Side-chain substitutions in an antibody Fv against a TFIIS-type domain protein

The target was a TFIIS-type domain-containing protein from Betaproteobacteria. Its site combined one face of a helix, cysteine-bearing loops and a patch of neighbouring strands.

Target sequence: MSLIKDAWDIIKERSEWKAMQAAAQKVPELEARIAKLEAALANGAAGNVCDHCASPRLTRTGSRNSRKLPGAKEAIFKCDDCGDLSAFTIPAPR

Starting Fv: VH: EVKLQQSGAELVKPGASVKLSCTASGFDLEDSNLHWVKQRPGQGLEWIGRIASYDGSAKYDPKFQGKATITVDMYSNIAYLRLTSLTSEDTAVYYCGRNLDGLLLRLWGAGTTVTVSS VL: DIELTQSPSSVPVTLGESVSISCRSSTSLSSSSPILNLYWFLQRPGQSPQLLIYYAFLRASGVSDRFSGSGSGTDFTLRISRVEAGDFGVYYCLQLYGALLTFGSGTKLEIK

Co-folded model of the target and the binder:
């Protein structure tokens, strides 16, 4: 639904022949937006991103005791793009 | 307001060392990585390295290994860049930068000019 | 080991014209994910760099829609429509490879 609406809005903003060219150029951009949203959903409502490269493509690898709050935990993620580790306060992904 | 405040200009002699600072306001340095970037006069940008919020470790571009040391004082919320064995090649503006709002290198300091002169 | 070569190194432009600048990587950015780790920055005279485009295609918040990114594989383009006075400066691409960040050689956009 949202993907179809976004593409339709783009097409309606262009002249007939330029709209076809603009739509072809928009497909990679829309795919990047969808991938970002899908990764954010997989990482939970907080929208966690890699501390190093800001990629939302994170894979949960464990947990550790919080460095800031005694008795609390942090979720550990490895970035699928740069390989660096990031830690976020609980709650982590569901 | 979030910002990065960099230390003032440095005039130093060849062979000396210098330590530049970058103070974070409005956020903790523990919350994301901080990067250092070099720009020689009239030249492009070069990534030096970063200090990781995860464990305080530093990672460097190979060409700066041995030249640069990146450290952080989490209590004072200040990051440091130490440059050793200075030569004219080290004359540059040095920027600190970090991610903001989920975007890579969205926030930058104003830069610190280092001039190496005899 | 990554090299990002930008062309042209300098381009004079009249206000209101459109211009394209190129970034070529020595290593392909193609992957199974549509997230491409290619970024564009503008550094205006006397200022710190400013992020314009991330993931090759997406505009950072507050960036005019006159800026658009395109490309794939090793070849990427930043297009600037209807150049304004605030657009002059040096444009840099940036590639992420593993944990390493690599800036391109730079393209200076200057008034004709």
């Amino acid at each position: 639904m949202s993907l179809i609406k976004d593409a339709w809005d783009i097409i309606k903003e262009r002249s007939e022949w330029k709209a076809m060219q603009a739509a072809a150029q928009k497909v990679p951009e829309l795919e990047a937006r969808i991938a970002k949203l899908e990764a954010a959903l997989a990482n939970g409502a907080a929208g966690n991103v890699c501390d190093h490269c800001a990629s939302p493509r994170l894979t949960r690898t464990g947990s550790r005791n919080s460095r800031k709050l005694p008795g609390a935990k942090e979720a550990i993620f490895k970035c699928d793009d740069c390989g660096d580790l990031s830690a976020f306060t609980i709650p982590a992904p569901r | 307001e979030v910002k990065l405040q960099q230390s003032g200009a440095e005039l130093v002699k060849p062979g000396a060392s210098v330590k530049l600072s970058c103070t974070a306001s409005g956020f903790d340095l523990e919350d994301s990585n901080l990067h250092w970037v070099k720009q020689r006069p009239g030249q492009g940008l070069e990534w030096i390295g970063r200090i990781a919020s995860y464990d305080g470790s530093a990672k460097y571009d190979p060409k700066f290994q041995g030249k640069a040391t990146i450290t952080v004082d989490m209590y004072s919320n200040i990051a440091y860049l130490r440059l050793t064995s200075l030569t004219s090649e080290d004359t540059a503006v040095y920027y600190c930068g970090r991610n903001l709002d989920g975007l890579l290198l969205r926030l930058w300091g104003a830069g610190t000019t280092v001039t190496v002169s005899s | 080991d990554i090299e990002l070569t930008q062309s042209p190194s300098s381009v004079p432009v009249t206000l209101g014209e459109s211009v394209s600048i190129s970034c070529r990587s020595s290593t392909s950015l193609s992957s199974s994910s549509p997230i491409l780790n290619l970024y564009w920055f503008l550094q205006r005279p006397g200022q710190s760099p400013q992020l314009l485009i991330y993931y090759a295609f997406l505009r950072a918040s507050g960036v005019s829609d006159r800026f658009s990114g395109s490309g794939s594989g090793t070849d990427f383009t930043l297009r600037i429509s209807r150049v304004e006075a605030g657009d002059f400066g040096v444009y840099y691409c940036l590639q992420l490879y593993g944990a390493l960040l690599t800036f391109g050689s730079g393209t200076k956009l200057e008034i004709k």

All structures and binding effects described here were inferred by computation, not observed in experiments. Binder residues carry H: for the heavy chain or L: for the light chain, and target residues have no prefix. Numbering runs sequentially along each chain.

In the starting model, the light chain lay against the helix from P28 to K36, the heavy chain reached the strands and K68, and both met the loop around H52 and C53. Each variant was built on and compared with the baseline, the best design up to that point.

The first variant combined G to V at position H:102 with I to Q at position L:35. The glycine had grazed V49 and A54, while the isoleucine had rested against A35, P56 and R57. This binder was predicted to roughly match the baseline, which was retained. The valine made only glancing contacts, and the glutamine hydrogen-bonded to E31 and the P28 backbone. These polar contacts may have offset the lost packing.

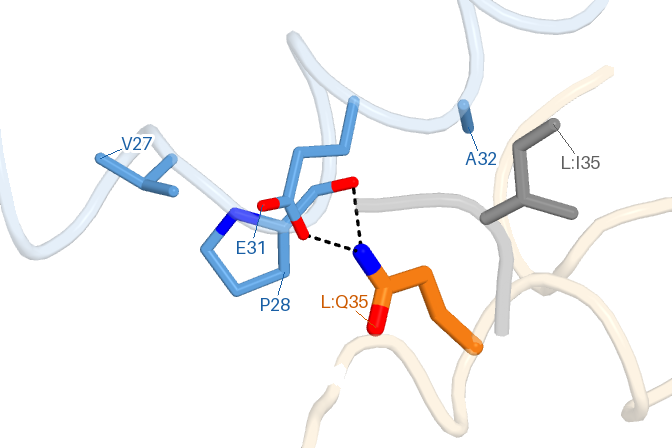
I to Q at position L:35 near P28, E31 and A32, with the old binder overlaid on the new pose, the old side chain gray, the new one orange and target residues blue. Throughout, dashed lines are the polar contacts of just the one model drawn; the text goes by what most predictions agree on, which may be fewer bonds.

Next came R to K at position H:50 and G to Y at position L:98. The arginine had lain against H52 and formed a salt bridge with D84, and the glycine had brushed D81 and C82. Relative to the baseline, the pair seemed to disfavor complex formation in the model and was dropped. No reliable pose emerged. Lysine keeps the charge but lacks arginine's flat guanidinium group, a possible cost that could not be separated from the tyrosine's effect.

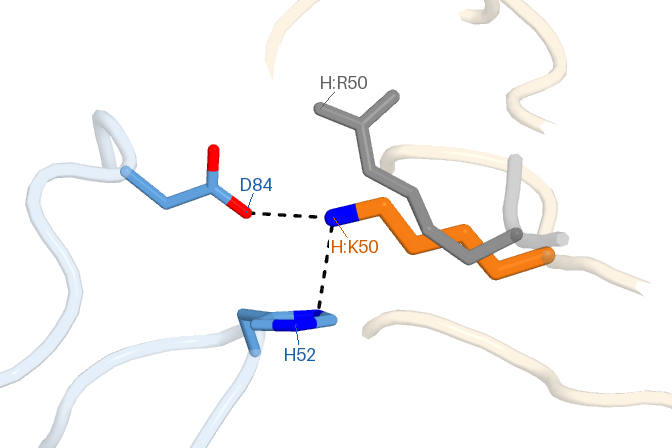
R to K at position H:50, with H52 and D84.

The third variant carried N to G at position L:37 and L to R at position L:58. The asparagine had just reached D81, and the leucine had covered E29, A32 and R33. Predicted binding was looser, so the baseline stood. Neither new residue held a stable contact, and L:I35 lost its packing against A35 and P56. Arginine may have been a poor substitute for a compact hydrophobic group so near the positive R33.

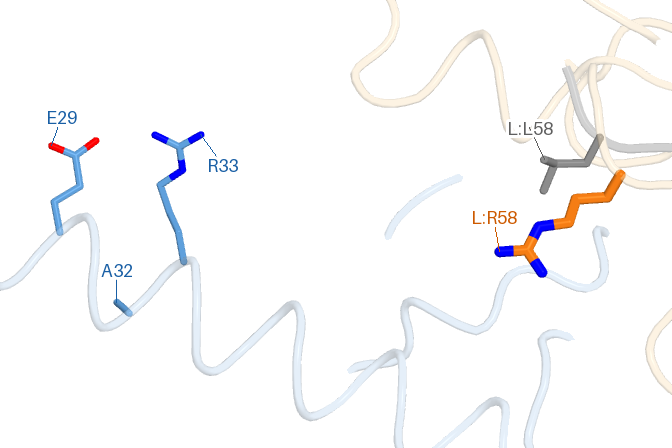
L to R at position L:58, with E29, A32 and R33.

F to H at position L:57 was then paired with G to N at position L:98. The phenylalanine had leaned on P28 and E29, while the glycine had sat at the edge of D81 and C82. This binder was predicted to underperform the baseline and was set aside. Its pose was too uncertain to read. A smaller, more polar ring might cover proline less well, although either substitution could have been responsible.

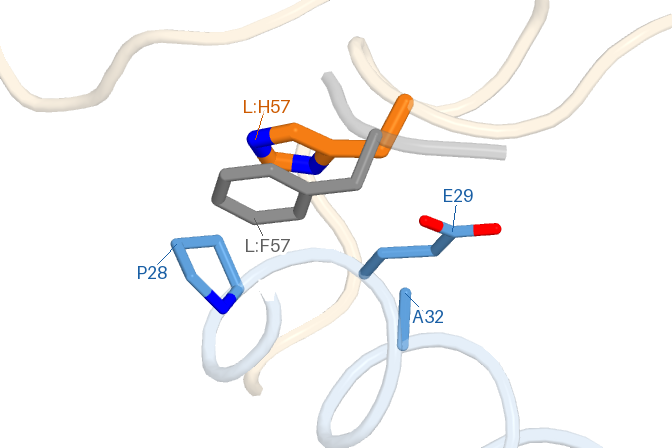
F to H at position L:57, with P28, E29 and A32.

In CDR-H2, Y to K at position H:54 came with D to Q at position H:55. The tyrosine had packed against R64, I76, L85, S86 and A87, with hydrogen bonds from its backbone to R64 and R67. The aspartate had only skimmed R67. The substitutions were computed to disfavor the complex and were not kept. The model gave no dependable pose, but a flexible cation beside R64 would plausibly be a poor replacement for a ring spanning partly hydrophobic strands.

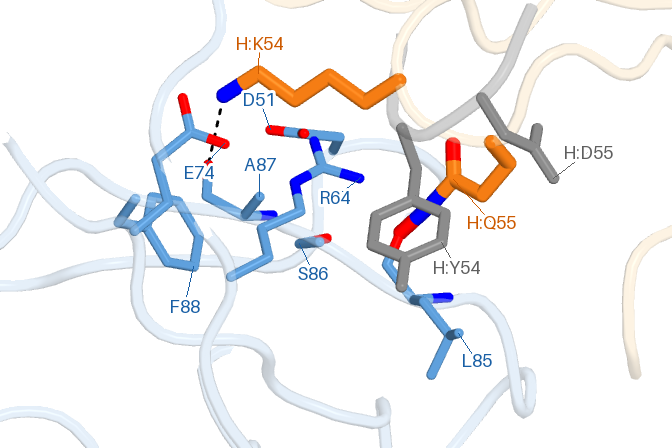
Y to K at position H:54 and D to Q at position H:55, with R64, L85, S86 and A87.

The sixth variant joined L to V at position H:104 with S to D at position L:33. The leucine had contacted C53, and the serine R57. Binding was expected to be looser, and the baseline stayed. The aspartate gained a salt bridge with R57, but the valine merely grazed A54, and H:R50 and H:N99 lost contacts with H52. The new ion pair apparently could not make up for a poorer fit at the central loop.

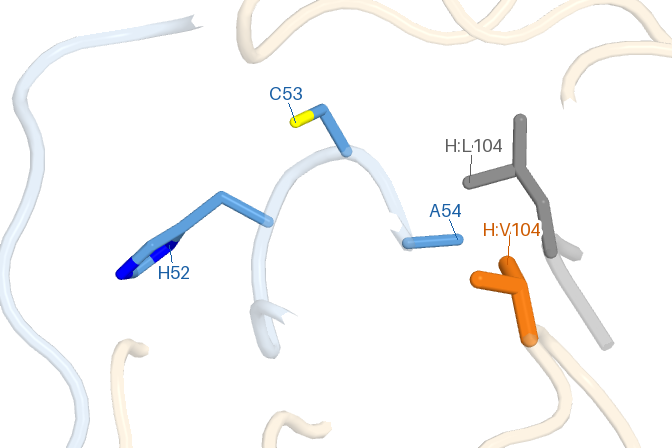
L to V at position H:104, with H52, C53 and A54.

S to F at position H:53 followed, together with L to I at position L:96. The serine had hydrogen-bonded to D51 and, through its backbone, to R67, while the leucine had touched C53. This binder was predicted to perform about as well as the baseline and did not replace it. The R67 bond and C53 packing survived, but the D51 bond went, as did the salt bridges from H:D31 to K68 and H:K59 to D84. The contacts did not explain why these losses were tolerated.

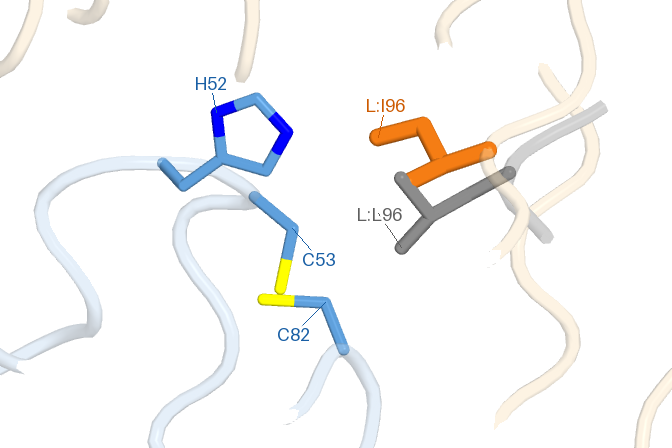
L to I at position L:96, with H52, C53 and C82.

L to I at position L:96, beside C53, was tried again with D to E at position H:55, on the fringe of R67. This pairing seemed to disfavor the modelled complex and was discarded. Isoleucine still met C53, and glutamate only brushed R64 and L85. Hydrogen bonds from H:S53 to R67 and H:N99 to H52 disappeared. Since isoleucine had been tolerated in the previous pairing, the glutamate was the likelier cause, perhaps by disturbing its loop.

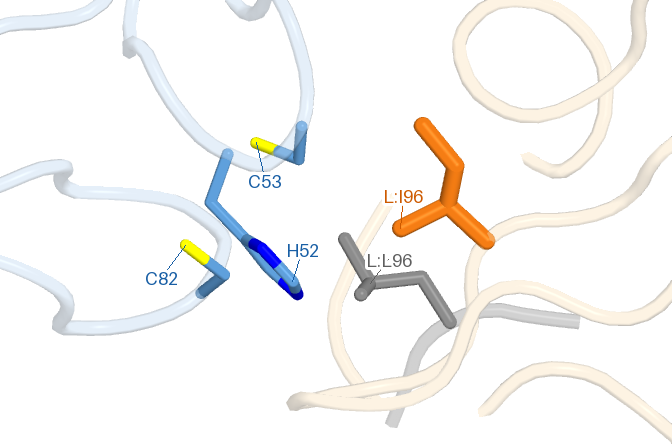
L to I at position L:96 in this variant, beside H52, C53 and C82.

The ninth variant carried I to L at position L:35 and A to V at position L:99. The isoleucine had contacted A35, P56 and R57, and the alanine's backbone had hydrogen-bonded to H52. Predicted binding was tighter, and both substitutions entered the baseline. Leucine kept the old contacts and added A32 and K36. Valine kept the backbone bond and packed against H52 and D84, although H:K59 lost its salt bridge with D84. Both probably filled space better, but neither was tested alone.

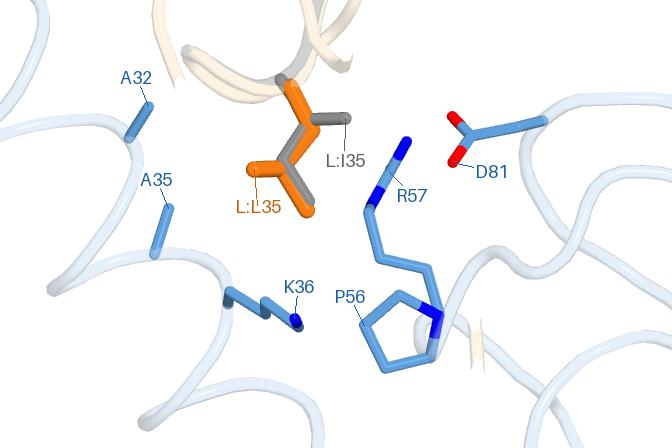
I to L at position L:35, with A32, A35, K36, P56 and R57.

On that background came D to F at position H:28 and P to D at position L:34. The aspartate had paired with K68, and the proline had sat against E31 and A35. This binder was predicted to fall short of the baseline and was dropped. Neither replacement kept a steady contact, and H:N33 let go of H52. Removing an ion pair and putting a carboxylate near E31 could both have contributed.

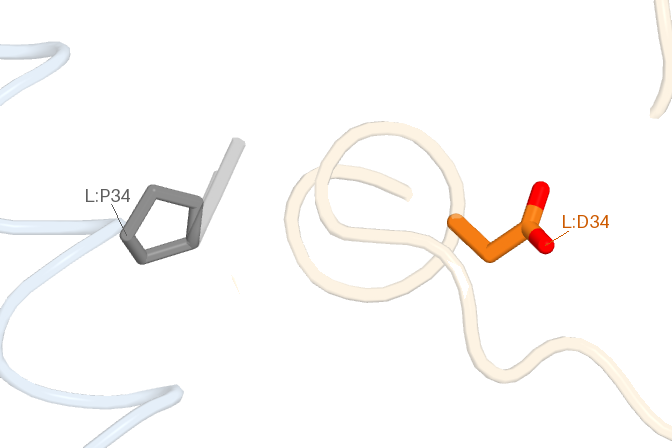
P to D at position L:34, with the old binder overlaid on the new pose and no target residue near enough to draw.

P to K at position L:34 was next combined with Y to V at position L:55. The proline had met E31 and A35, while the tyrosine had lain on P56 and hydrogen-bonded to the A54 backbone. The pair was computed to disfavor complex formation, leaving the baseline unchanged. Both positions disengaged, and new contacts elsewhere, including a salt bridge from H:E30 to R67, apparently did not compensate. Valine lacks tyrosine's reach and hydroxyl, and the proline may have helped shape CDR-L1.

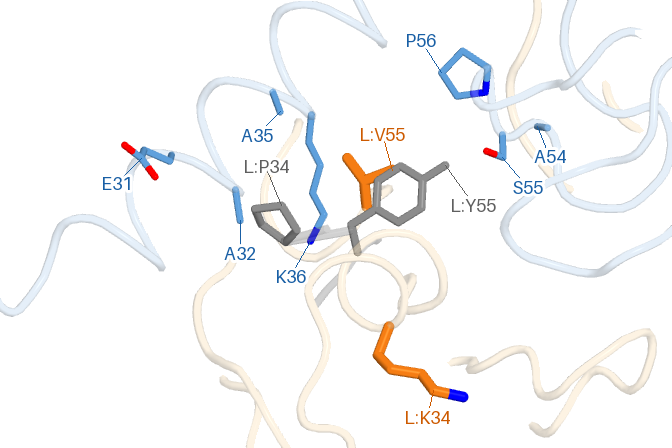
Y to V at position L:55 and P to K at position L:34, with E31, A35, A54 and P56.

The twelfth variant had L to K at position H:104 and N to L at position L:37. The leucine had packed against C53, and the asparagine had lightly touched D81. Binding was predicted to be far looser, and the variant was rejected. The pose shifted, with lysine reaching H52 and C82 and pairing with D84, and the new leucine meeting C53, D81 and C82. Heavy-chain packing at D51, H52 and K68 was lost elsewhere, suggesting that the new contacts came at the expense of the overall fit.

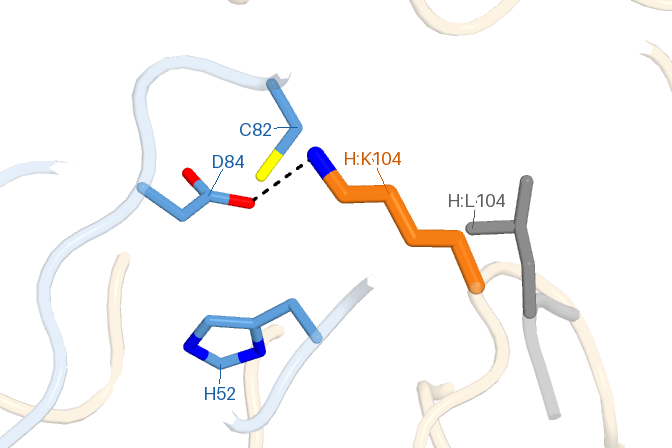
L to K at position H:104 near H52, C82 and D84, with the old binder overlaid on the new pose.

D to E at position H:55 returned alongside R to Y at position L:59. The aspartate had skimmed R67. In this baseline, the arginine had formed a salt bridge with E29 while lying near the like-charged R33. This binder was predicted to underperform by a wide margin and was not kept. Glutamate found no stable partner, and tyrosine scarcely reached E29. Losing the salt bridge may have outweighed any relief of repulsion, with the glutamate possibly adding its own cost.

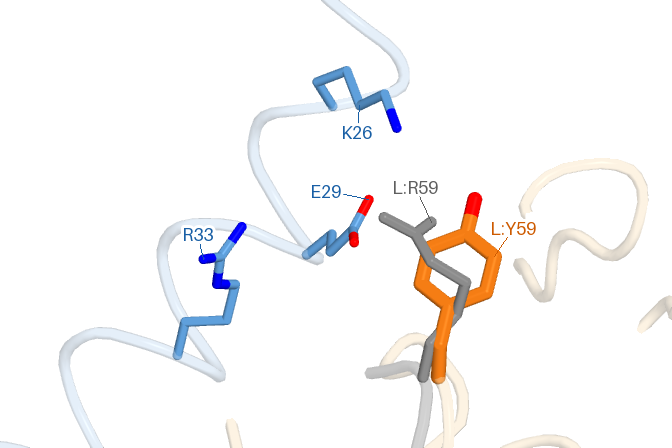
R to Y at position L:59, with K26, E29 and R33.

Another variant introduced D to P at position H:28 and Y to P at position L:55. The aspartate had paired with K68, and the tyrosine had engaged A54 and P56. Relative to the baseline, the prolines seemed to strongly disfavor the modelled complex, and both were dropped. Neither held a target contact, and L:S33 and L:P34 lost their packing. Proline restricts the backbone and removes its amide hydrogen, so loop distortion may have compounded the side-chain losses.

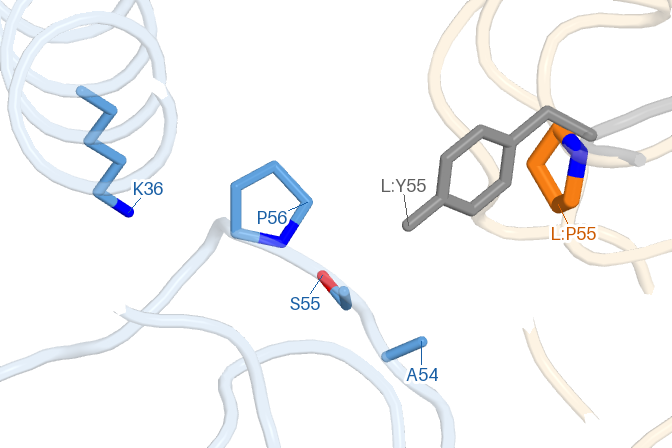
Y to P at position L:55, with K36, A54, S55 and P56.

G to D at position H:102 was combined with G to W at position L:98. The heavy-chain glycine had grazed V49 and A54, and the light-chain glycine C82. Predicted binding was tighter, and this became the baseline. Aspartate packed against V49, whereas tryptophan only brushed D81 and C82. Elsewhere, L:N37 hydrogen-bonded to D81, L:L96 reached C82 and H:K59 regained D84, although H:N33 lost H52 and L:V99 lost D84. The benefit may have been partly indirect, and could not be assigned to either substitution.

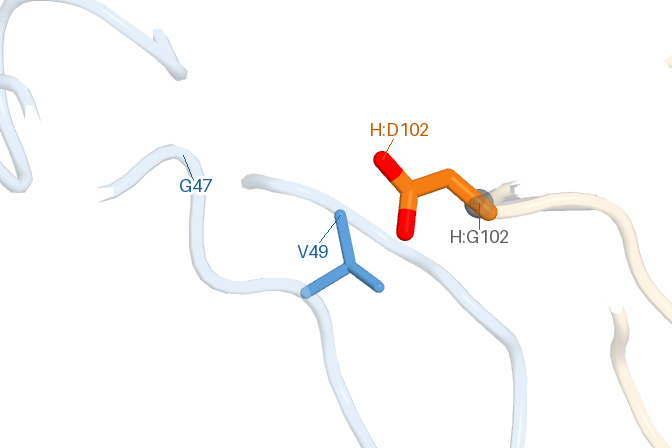
G to D at position H:102, with G47 and V49.

That variant was the best overall and was predicted to bind far better than the start, with a confidently modelled interface. It carried G to D at position H:102, I to L at position L:35, G to W at position L:98 and A to V at position L:99.

Final Fv: VH: EVKLQQSGAELVKPGASVKLSCTASGFDLEDSNLHWVKQRPGQGLEWIGRIASYDGSAKYDPKFQGKATITVDMYSNIAYLRLTSLTSEDTAVYYCGRNLDDLLLRLWGAGTTVTVSS VL: DIELTQSPSSVPVTLGESVSISCRSSTSLSSSSPLLNLYWFLQRPGQSPQLLIYYAFLRASGVSDRFSGSGSGTDFTLRISRVEAGDFGVYYCLQLYWVLLTFGSGTKLEIK

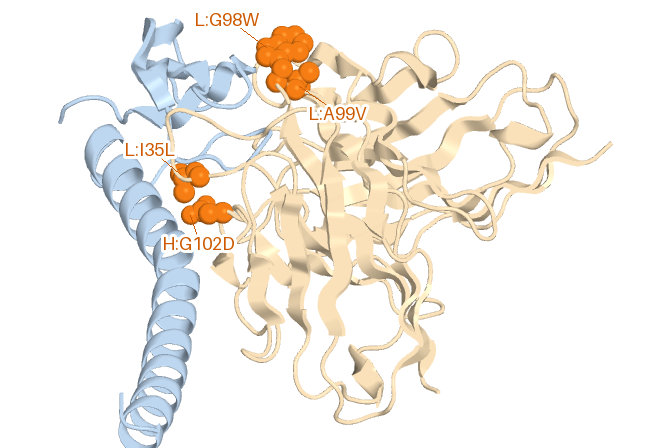
The whole final complex, with the target pale blue, the binder pale orange and side chains that differ from the start as orange spheres.

Taken together, the predictions favored hydrophobic cover for the helix from L:P34, L:L35, L:F57 and L:L58, and an aromatic H:Y54 across the strands. At the central loop they favored leucine at H:104 and an aliphatic residue at L:96 against C53, valine at L:99 against H52, and hydrogen bonds from H:N33 and H:N99 to the target backbone. Complementary charges framed this core, with H:R50 and H:K59 at D84 and H:D31 at K68. Aspartate at H:102 and tryptophan at L:98 were favored as a pair.

The predictions argued against putting charges in place of packing residues or shortening H:L104, even when a new salt bridge appeared. Variants replacing H:D28, H:D55, L:N37, L:Y55 or L:R59 also fared worse, although several of these residues made no firm contact in the final model. Because every substitution came with a partner, these preferences were better supported for combinations than for single positions.